A glutamate on a helix, with two tyrosines close by, marks the site on this YqcC family protein from Succinimonas. Beside it lies a loop carrying a proline, a leucine and further acidic residues. The binder was a nanobody of 113 residues, numbered here sequentially along its chain and not by an antibody scheme. Every structure and every effect on binding described here was predicted by computer, and none was measured.

Target sequence: MSSFKELETILSEMENELKNLGLWDVPEPATEAFKSESPFYLDTMSFNEWLHYVLIRRLRDVIAASGKLPGKVRIFPYAYEYYNEDRSRYMGLLRSIHRLDSFFERTAAAS

Starting nanobody: EVQLVESGGGVVQPGGSLRLSCVASRIIKNLYIMAWYRQTPGNQRDWLATIMYSGDTFYADSVKGRFTVSRDNAKNTVYLQMNSLRPEDTALYYCRDQVREYWGQGTLVTVSS

Computed backbone of the complex, before any changes:
């Protein structure tokens, strides 16, 4: 369970960074928005909505169910480009996303 | 103010090819995450393809293998190469700056015999 504890710590950091930016406490997108075929559901929701309601929610569901973690998570390159013009404001969030990518890189190597 | 301009639309026969261009205003210093969409009357815009500044690309299943998105960063331009066109590809095609949320005004593609 130390991997799940580490993952929850990272997710909590991401949540706190989104809260500090005013981007966490936003309405959940409509049900149809979750049916997107695009990367990060970019056609139906904002990136902060995807982080909250897709990424973090699904990973917490896996933790709660003691389920199998996904084999590949690679979000940082997208986030880095997404926040390029205001990177200093998003520095804390970007660090937490990089930490998440690194966690999954290590976990994939150990499996 | 118009930030993105699509061009290259036209009328082609089924099985034909077109190359669309999307040129960004010079005030946009760098294009980061760029996407192509299309729209038929009475419907929402459908996502087709995305290209990152890094060159990574993503495609909707409906166009994978037929459409290729590319970029020329020196010209602030993104392209959509459309091959093996079908009548159902008839639509107004838009590019989007995904980060800044700009839309172009669209270029019409008509595939008919």
């Amino acid at each position: 369970m130390s991997s799940f504890k580490e993952l929850e710590t990272i997710l909590s950091e991401m949540e706190n960074e989104l809260k500090n930016l005013g981007l966490w406490d936003v309405p959940e997108p409509a049900t149809e928005a979750f049916k997107s075929e695009s990367p990060f559901y970019l056609d139906t929701m904002s990136f902060n909505e995807w982080l909250h309601y897709v990424l973090i929610r699904r990973l917490r569901d896996v933790i709660a169910a003691s389920g199998k973690l996904p084999g590949k998570v690679r979000i940082f390159p997208y986030a880095y480009e997404y926040y390029n013009e205001d990177r200093s404001r998003y520095m804390g969030l970007l660090r937490s996303i990089h930490r998440l990518d690194s966690f999954f890189e290590r976990t994939a190597a150990a499996s | 103010e118009v930030q993105l301009v699509e061009s290259g639309g036209g009328v082609v026969q089924p099985g034909g090819s077109l190359r669309l261009s999307c040129v960004a205003s010079r005030i946009i210093k760098n294009l980061y995450i760029m996407a192509w969409y299309r729209q038929t009357p009475g419907n929402q815009r459908d996502w087709l393809a995305t290209i990152m500044y890094s060159g990574d690309t993503f495609y909707a299943d409906s166009v994978k293998g037929r459409f290729t998105v590319s970029r020329d960063n020196a010209k602030n331009t993104v392209y959509l190469q459309m091959n093996s066109l079908r009548p159902e590809d008839t639509a107004l095609y838009y590019c989007r700056d995904q980060v800044r949320e700009y839309w172009g005004q669209g270029t019409l593609v008509t595939v008919s015999s």

In the starting model, the nanobody's CDR1 and CDR2 surrounded that glutamate, the target's E81, and reached its helical neighbours P77, Y78 and Y82. Framework residues Y37 and W47 lay against the target loop between E37 and D43, while CDR3 touched the target's L42, Y82 and E85. Each design was made from the best one so far, called the parent.

The first design combined Y32L in CDR1 with Q98W in CDR3. The binder's Y32 had rested against the target's E81 and N84 and hydrogen-bonded to N84, while Q98 had lain on the target's L42 and hydrogen-bonded to its backbone. With both in place, predicted binding was far weaker than for the parent. The nanobody sat in a different orientation, where L32 had no lasting contact and W98 met the target's R74, P77 and D101. Losing both polar side chains may have loosened the original arrangement, though their effects could not be separated.

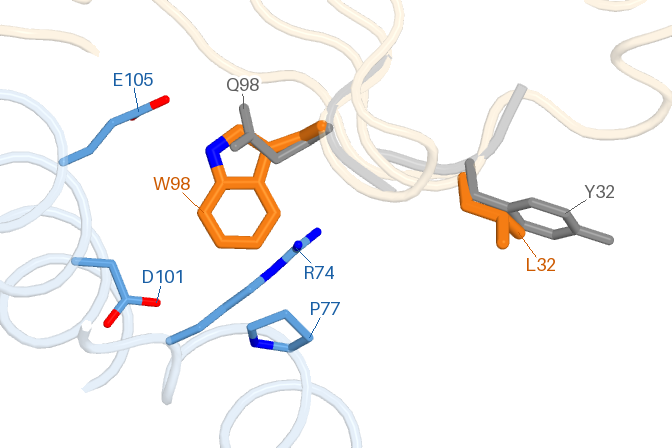
Q98W and Y32L with the two binders superimposed near the target's R74, P77, D101 and E105, with old side chains in gray, new ones in orange and target residues in blue. Here and below, any dashes link polar atoms that lie close in one sampled model; the text counts only contacts that most of the models share.

The next design made Q98E alone, putting an acid in place of the amide that had bonded to the backbone of the target's L42. Carrying it, the binder was expected to attach much less firmly. No reliable placement emerged. Glutamate cannot donate a hydrogen bond as glutamine can, and in this parent it added negative charge near both the binder's own E101 and an acidic target loop, which may have been the trouble.

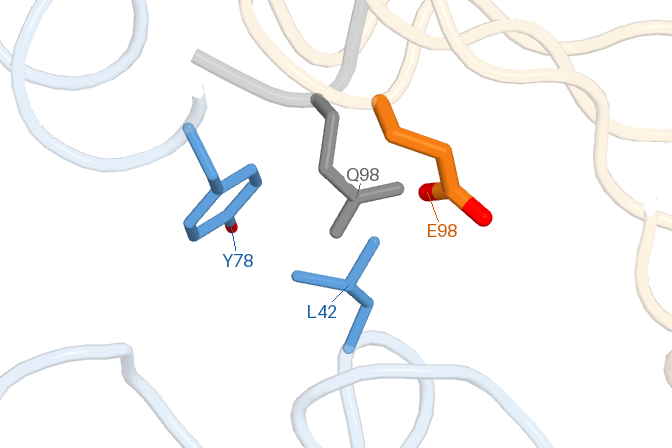
Q98E beside the target's L42 and Y78.

Y32K exchanged the ring that had lain on the target's E81 and N84 for a flexible, positively charged chain. The mutation was predicted to hurt binding badly. The model could not settle on a position for the nanobody. A lysine might seem suited to so acidic a neighbourhood, but its charge apparently did not replace what the broad tyrosine side chain supplied.

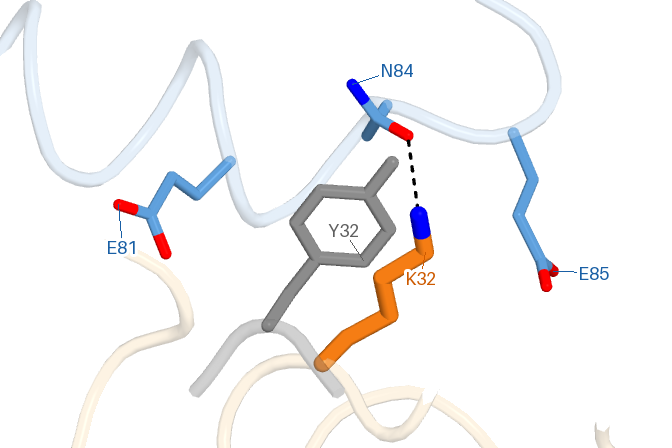
Y32K with the target's E81, N84 and E85.

Y32V was then paired with Y53R in CDR2. The binder's Y32 had covered the target's E81 and N84, and Y53 had hydrogen-bonded to E81 through its backbone. With this pair, computed binding came out far weaker than for the parent. The complex had no dependable geometry. Valine was probably too short to stand in for the ring, but the result could not be assigned to either mutation.

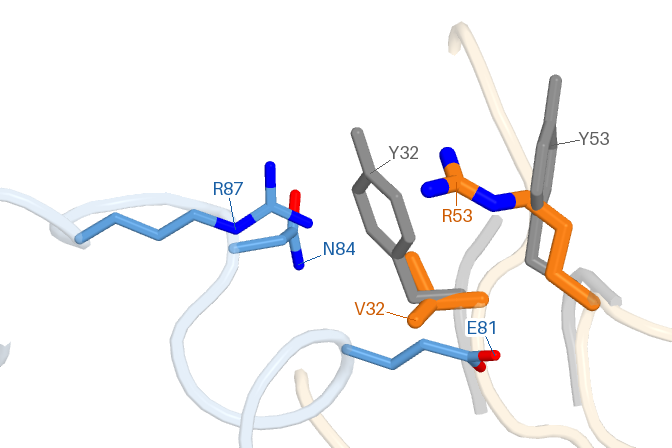
Y32V and Y53R near the target's E81, N84 and R87.

Another design joined F58L in CDR2 to R100Q in CDR3. The binder's F58 had leaned on the target's P39, and R100 had formed a salt bridge with the target's E85. With these in place, modelled binding was much weaker than for the parent. L58 still reached P39, but Q100 held nothing consistently. The nanobody shifted, its W47 left the target's E37 and D43, and its D61 lost a backbone hydrogen bond to E37. Removing a positive charge opposite an acidic surface was one plausible cause.

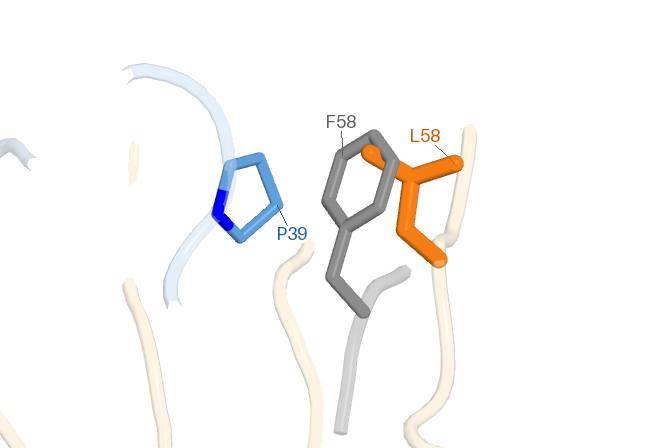
F58L beside the target's P39.

Y32H came together with R100Q, altering both the binder's contact with the target's E81 and N84 and its salt bridge to E85. Carrying them, the nanobody was predicted to hold on far less firmly. H32 kept the packing and hydrogen bond with N84 but no longer covered E81, and Q100 only grazed E85. The binder's R96 took over from Q98 in bonding to the backbone of the target's L42, and W47 lost the target's D43. Preserving the bond to N84 was evidently not enough.

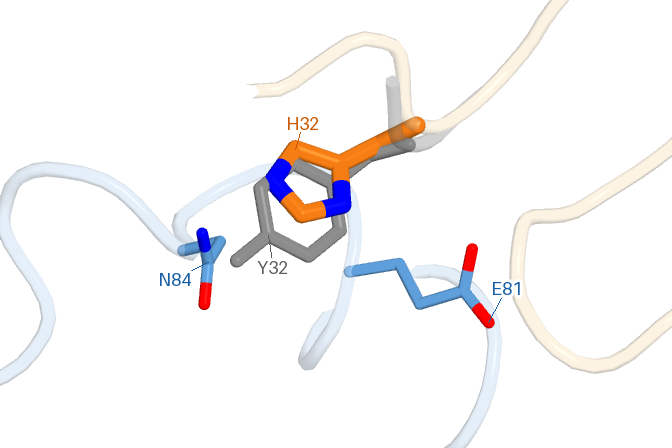
Y32H with the target's E81 and N84.

Y32T and Q98I placed short, branched side chains where the binder had touched the target's E81 and N84 on one side and L42 on the other. In the prediction, the pair did severe harm to binding. No trustworthy arrangement was found. Isoleucine could in principle pack against leucine, but it offers no side-chain hydrogen bond, and threonine has little of tyrosine's reach.

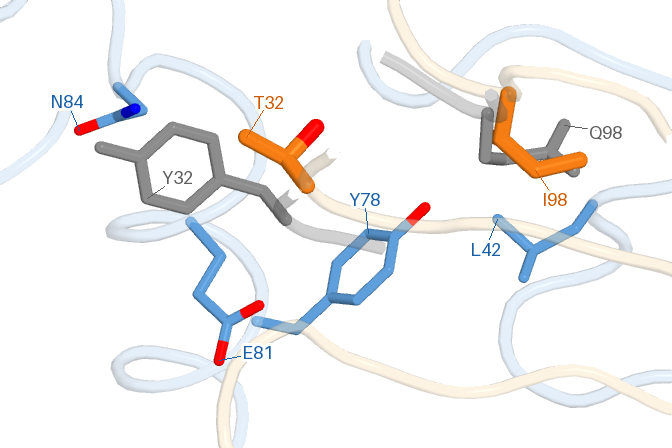
Q98I and Y32T near the target's L42, Y78, E81 and N84.

I33W in CDR1 was tried with Q98E. The binder's I33 had nestled among the target's Y78, E81 and Y82, while Q98 had bonded to the backbone of L42. With these mutations, predicted binding came out far below the parent's. The nanobody's position was uncertain. Tryptophan may have been too bulky for that spot, but Q98E had already done comparable damage alone, so this said little about I33W.

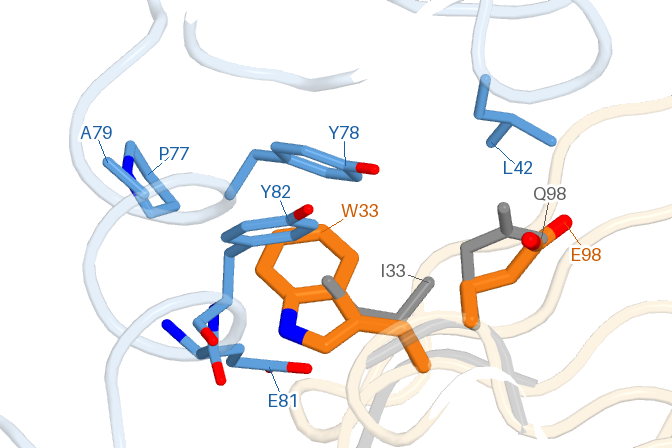
I33W and Q98E, overlaid on the parent complex, with the target's L42, P77, Y78, E81 and Y82.

Y32E and I33Y changed neighbouring CDR1 residues that together had touched the target's Y78, E81, Y82 and N84. With both in place, computed binding was far weaker than for the parent. The nanobody docked differently, leaving E32 without a stable partner and Y33 against the target's F76. An acid facing E81 and a larger side chain among the tyrosines could each have disfavoured the original fit.

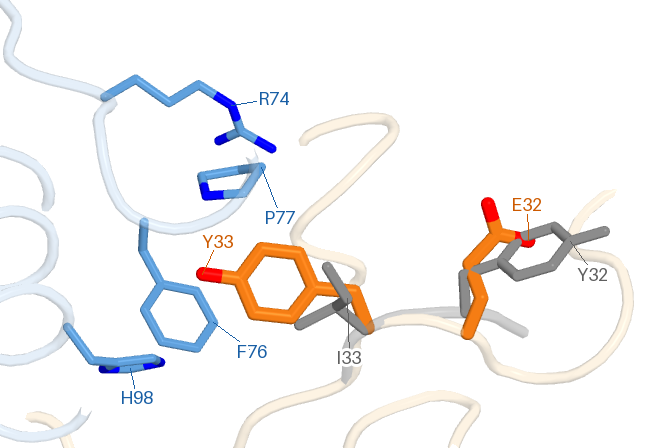
I33Y and Y32E, with the two binders superimposed, near the target's R74, F76, P77 and H98.

F58Y added a hydroxyl to the ring on the target's P39, and R100Y in the same design replaced the arginine paired with the target's E85. Carrying these, the binder was expected to attach much less firmly. The model gave no convincing placement. As in both R100Q designs, a positive charge had gone, although a second mutation again clouded the cause.

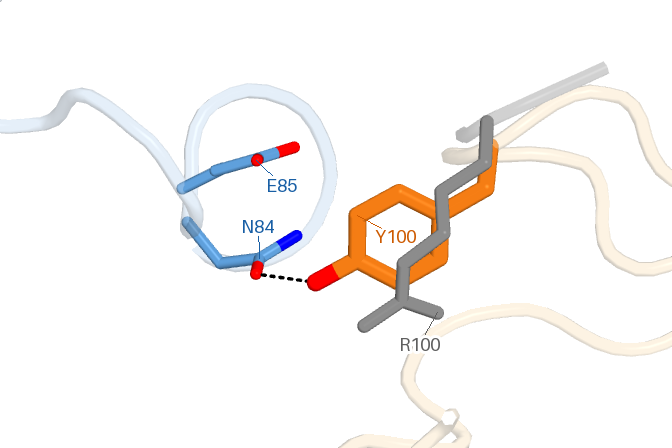
R100Y near the target's N84 and E85.

Q98E was next combined with E101K, also in CDR3. The binder's Q98 had bonded to the backbone of the target's L42, whereas E101 had made no regular contact. The pair was predicted to help binding, and this design became the parent. E98 lay against L42 without the hydrogen bond, and K101 brushed the target's L42, M45 and Y82. The binder's T50, Y53 and D56 gained contacts with the target's P39, E81 and Y78 respectively, while I33 lost Y78 and M52 lost P77. Since Q98E alone had fared so poorly, E101K made the difference. Its direct contacts were light, so the likelier explanation was electrostatic: lysine removed an acid and offset the new one.

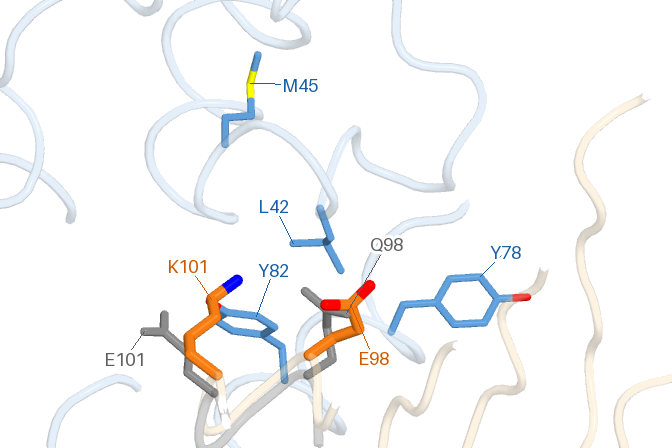
Q98E and E101K with the target's L42, M45, Y78 and Y82.

On that parent, Y53R was paired with F58E. The binder's Y53 had packed against the target's E81 and bonded to it through the backbone, and F58 had rested on the target's P39. With these two, predicted binding came out stronger, and both were carried forward. R53 kept the backbone bond and E58 still touched P39. The binder's I33 and T50 now met the target's Y78, and Y32 reached E85, while W47, D56 and D61 lost contacts with the target's D43, Y78 and E37 respectively. Arginine may have suited the acidic surroundings, but no salt bridge appeared, and the contacts did not show which mutation helped.

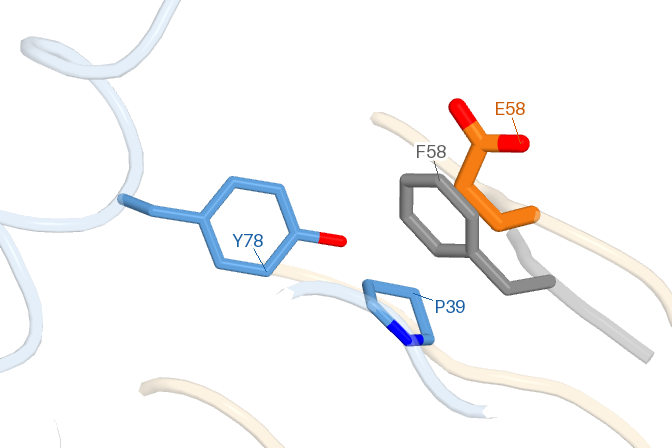
F58E beside the target's P39 and Y78.

I33Y and T50W, in CDR1 and CDR2, enlarged two binder residues that both lay against the target's Y78, with I33 also touching E81 and Y82. With them in place, modelled binding was far weaker than for the parent. No credible complex emerged. Two large rings probably crowded a space that the smaller side chains already filled.

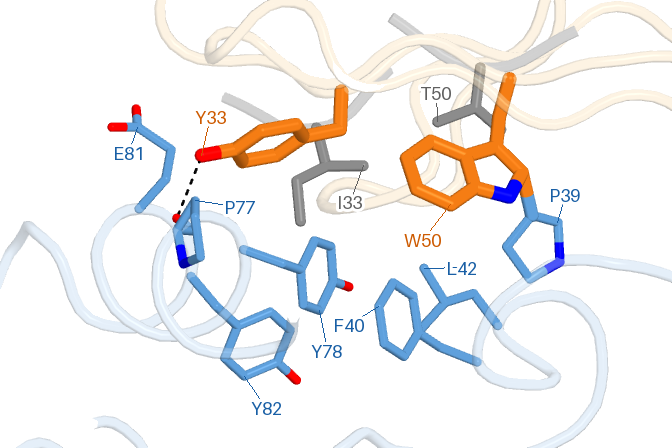
I33Y and T50W among the target's P39, L42, P77, Y78, E81 and Y82.

M52L changed the CDR2 methionine that had spanned the target's P77, Y78 and E81. Carrying it, the binder was predicted to attach more firmly, and this design became the parent. L52 touched the same residues, perhaps fitting them more snugly because leucine is compact and less flexible. The binder's Y32 lost its hydrogen bond to the target's N84 and its contact with E85, and R100 lost its salt bridge, so those interactions appeared dispensable here.

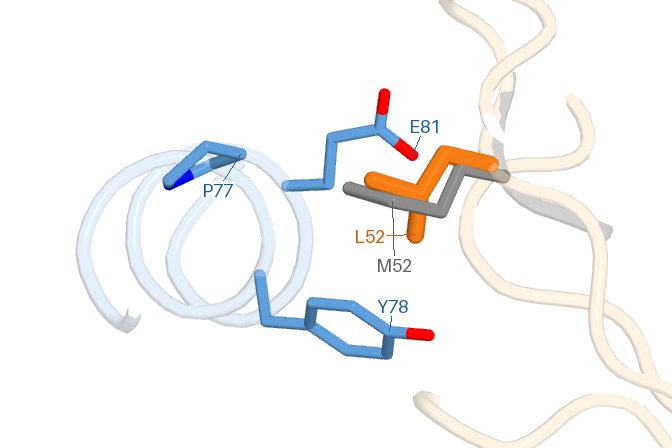
M52L against the target's P77, Y78 and E81.

S54A removed the hydroxyl from a CDR2 residue whose backbone had hydrogen-bonded to the target's E81. The mutation left predicted binding about the same, and the parent was retained. A54 made the same bond, as expected of an interaction that did not use the side chain.

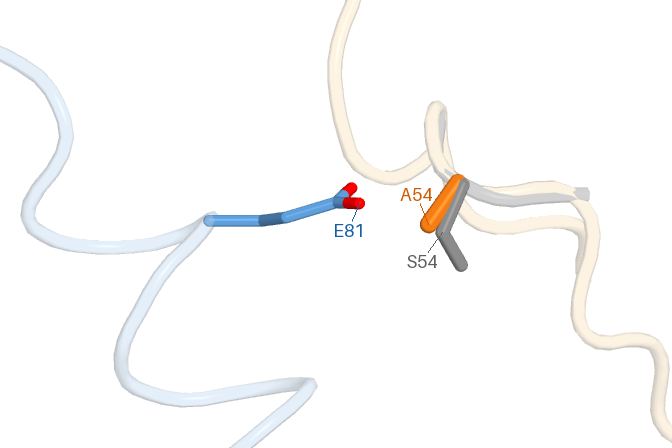
S54A beside the target's E81.

L52Y was combined with R96K in CDR3. The binder's L52 had sat on the target's P77, Y78 and E81, and R96 had by now formed a hydrogen bond to the backbone of the target's L42. With this pair, computed binding came out far weaker than for the parent. The nanobody could not be placed with confidence. Tyrosine may have overfilled the space at the helix, or the shorter lysine may have missed L42.

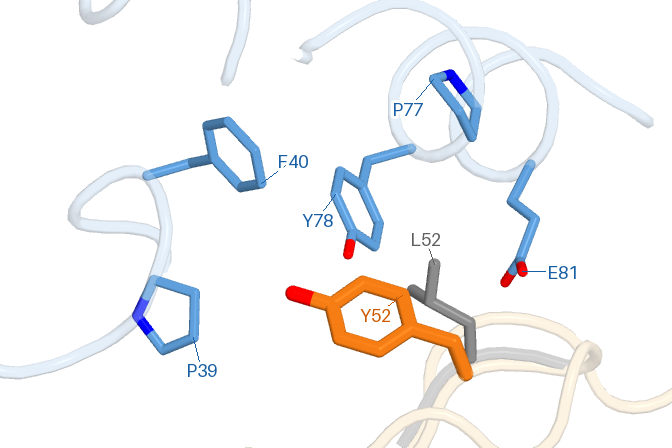
L52Y near the target's P39, F40, P77, Y78 and E81.

The best design overall was therefore the one that added M52L to Y53R, F58E, Q98E and E101K. It had a confidently modelled interface and was predicted to bind far better than the starting nanobody.

Final sequence: EVQLVESGGGVVQPGGSLRLSCVASRIIKNLYIMAWYRQTPGNQRDWLATILRSGDTEYADSVKGRFTVSRDNAKNTVYLQMNSLRPEDTALYYCRDEVRKYWGQGTLVTVSS

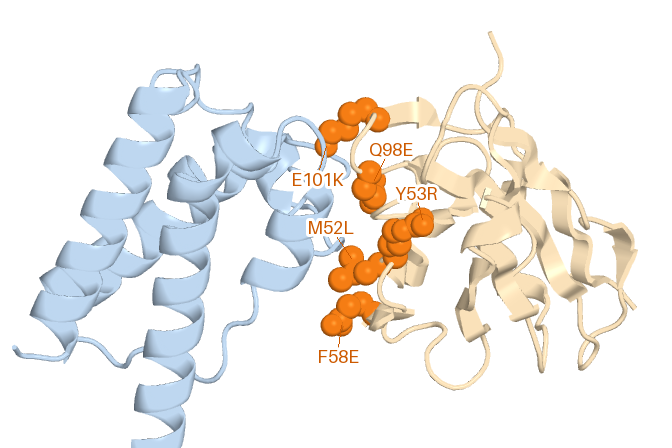
The whole final complex, with the target in pale blue, the binder in pale orange and the side chains that differ from the start as orange spheres.

Taken together, the predictions favored a binder that enclosed the target's E81 and fitted closely against P77, Y78 and Y82. That meant tyrosine at binder position 32, compact side chains at I33, T50, L52 and V99, and backbone hydrogen bonds to E81 from positions 53 and 54, the latter accepting serine or alanine. On the target loop, the binder's Y37 covered D43, W47 covered E37, S38 and P39, and position 58 reached P39 without needing a ring. The binder's R96 and K101 hydrogen-bonded to the backbone of the target's L42, and E98 was tolerated beside L42 only with K101 present. The predictions argued against replacing Y32, adding large rings at positions 33, 50 or 52, and making CDR3 more negative, including by loss of R100, though most of those warnings rested on paired mutations.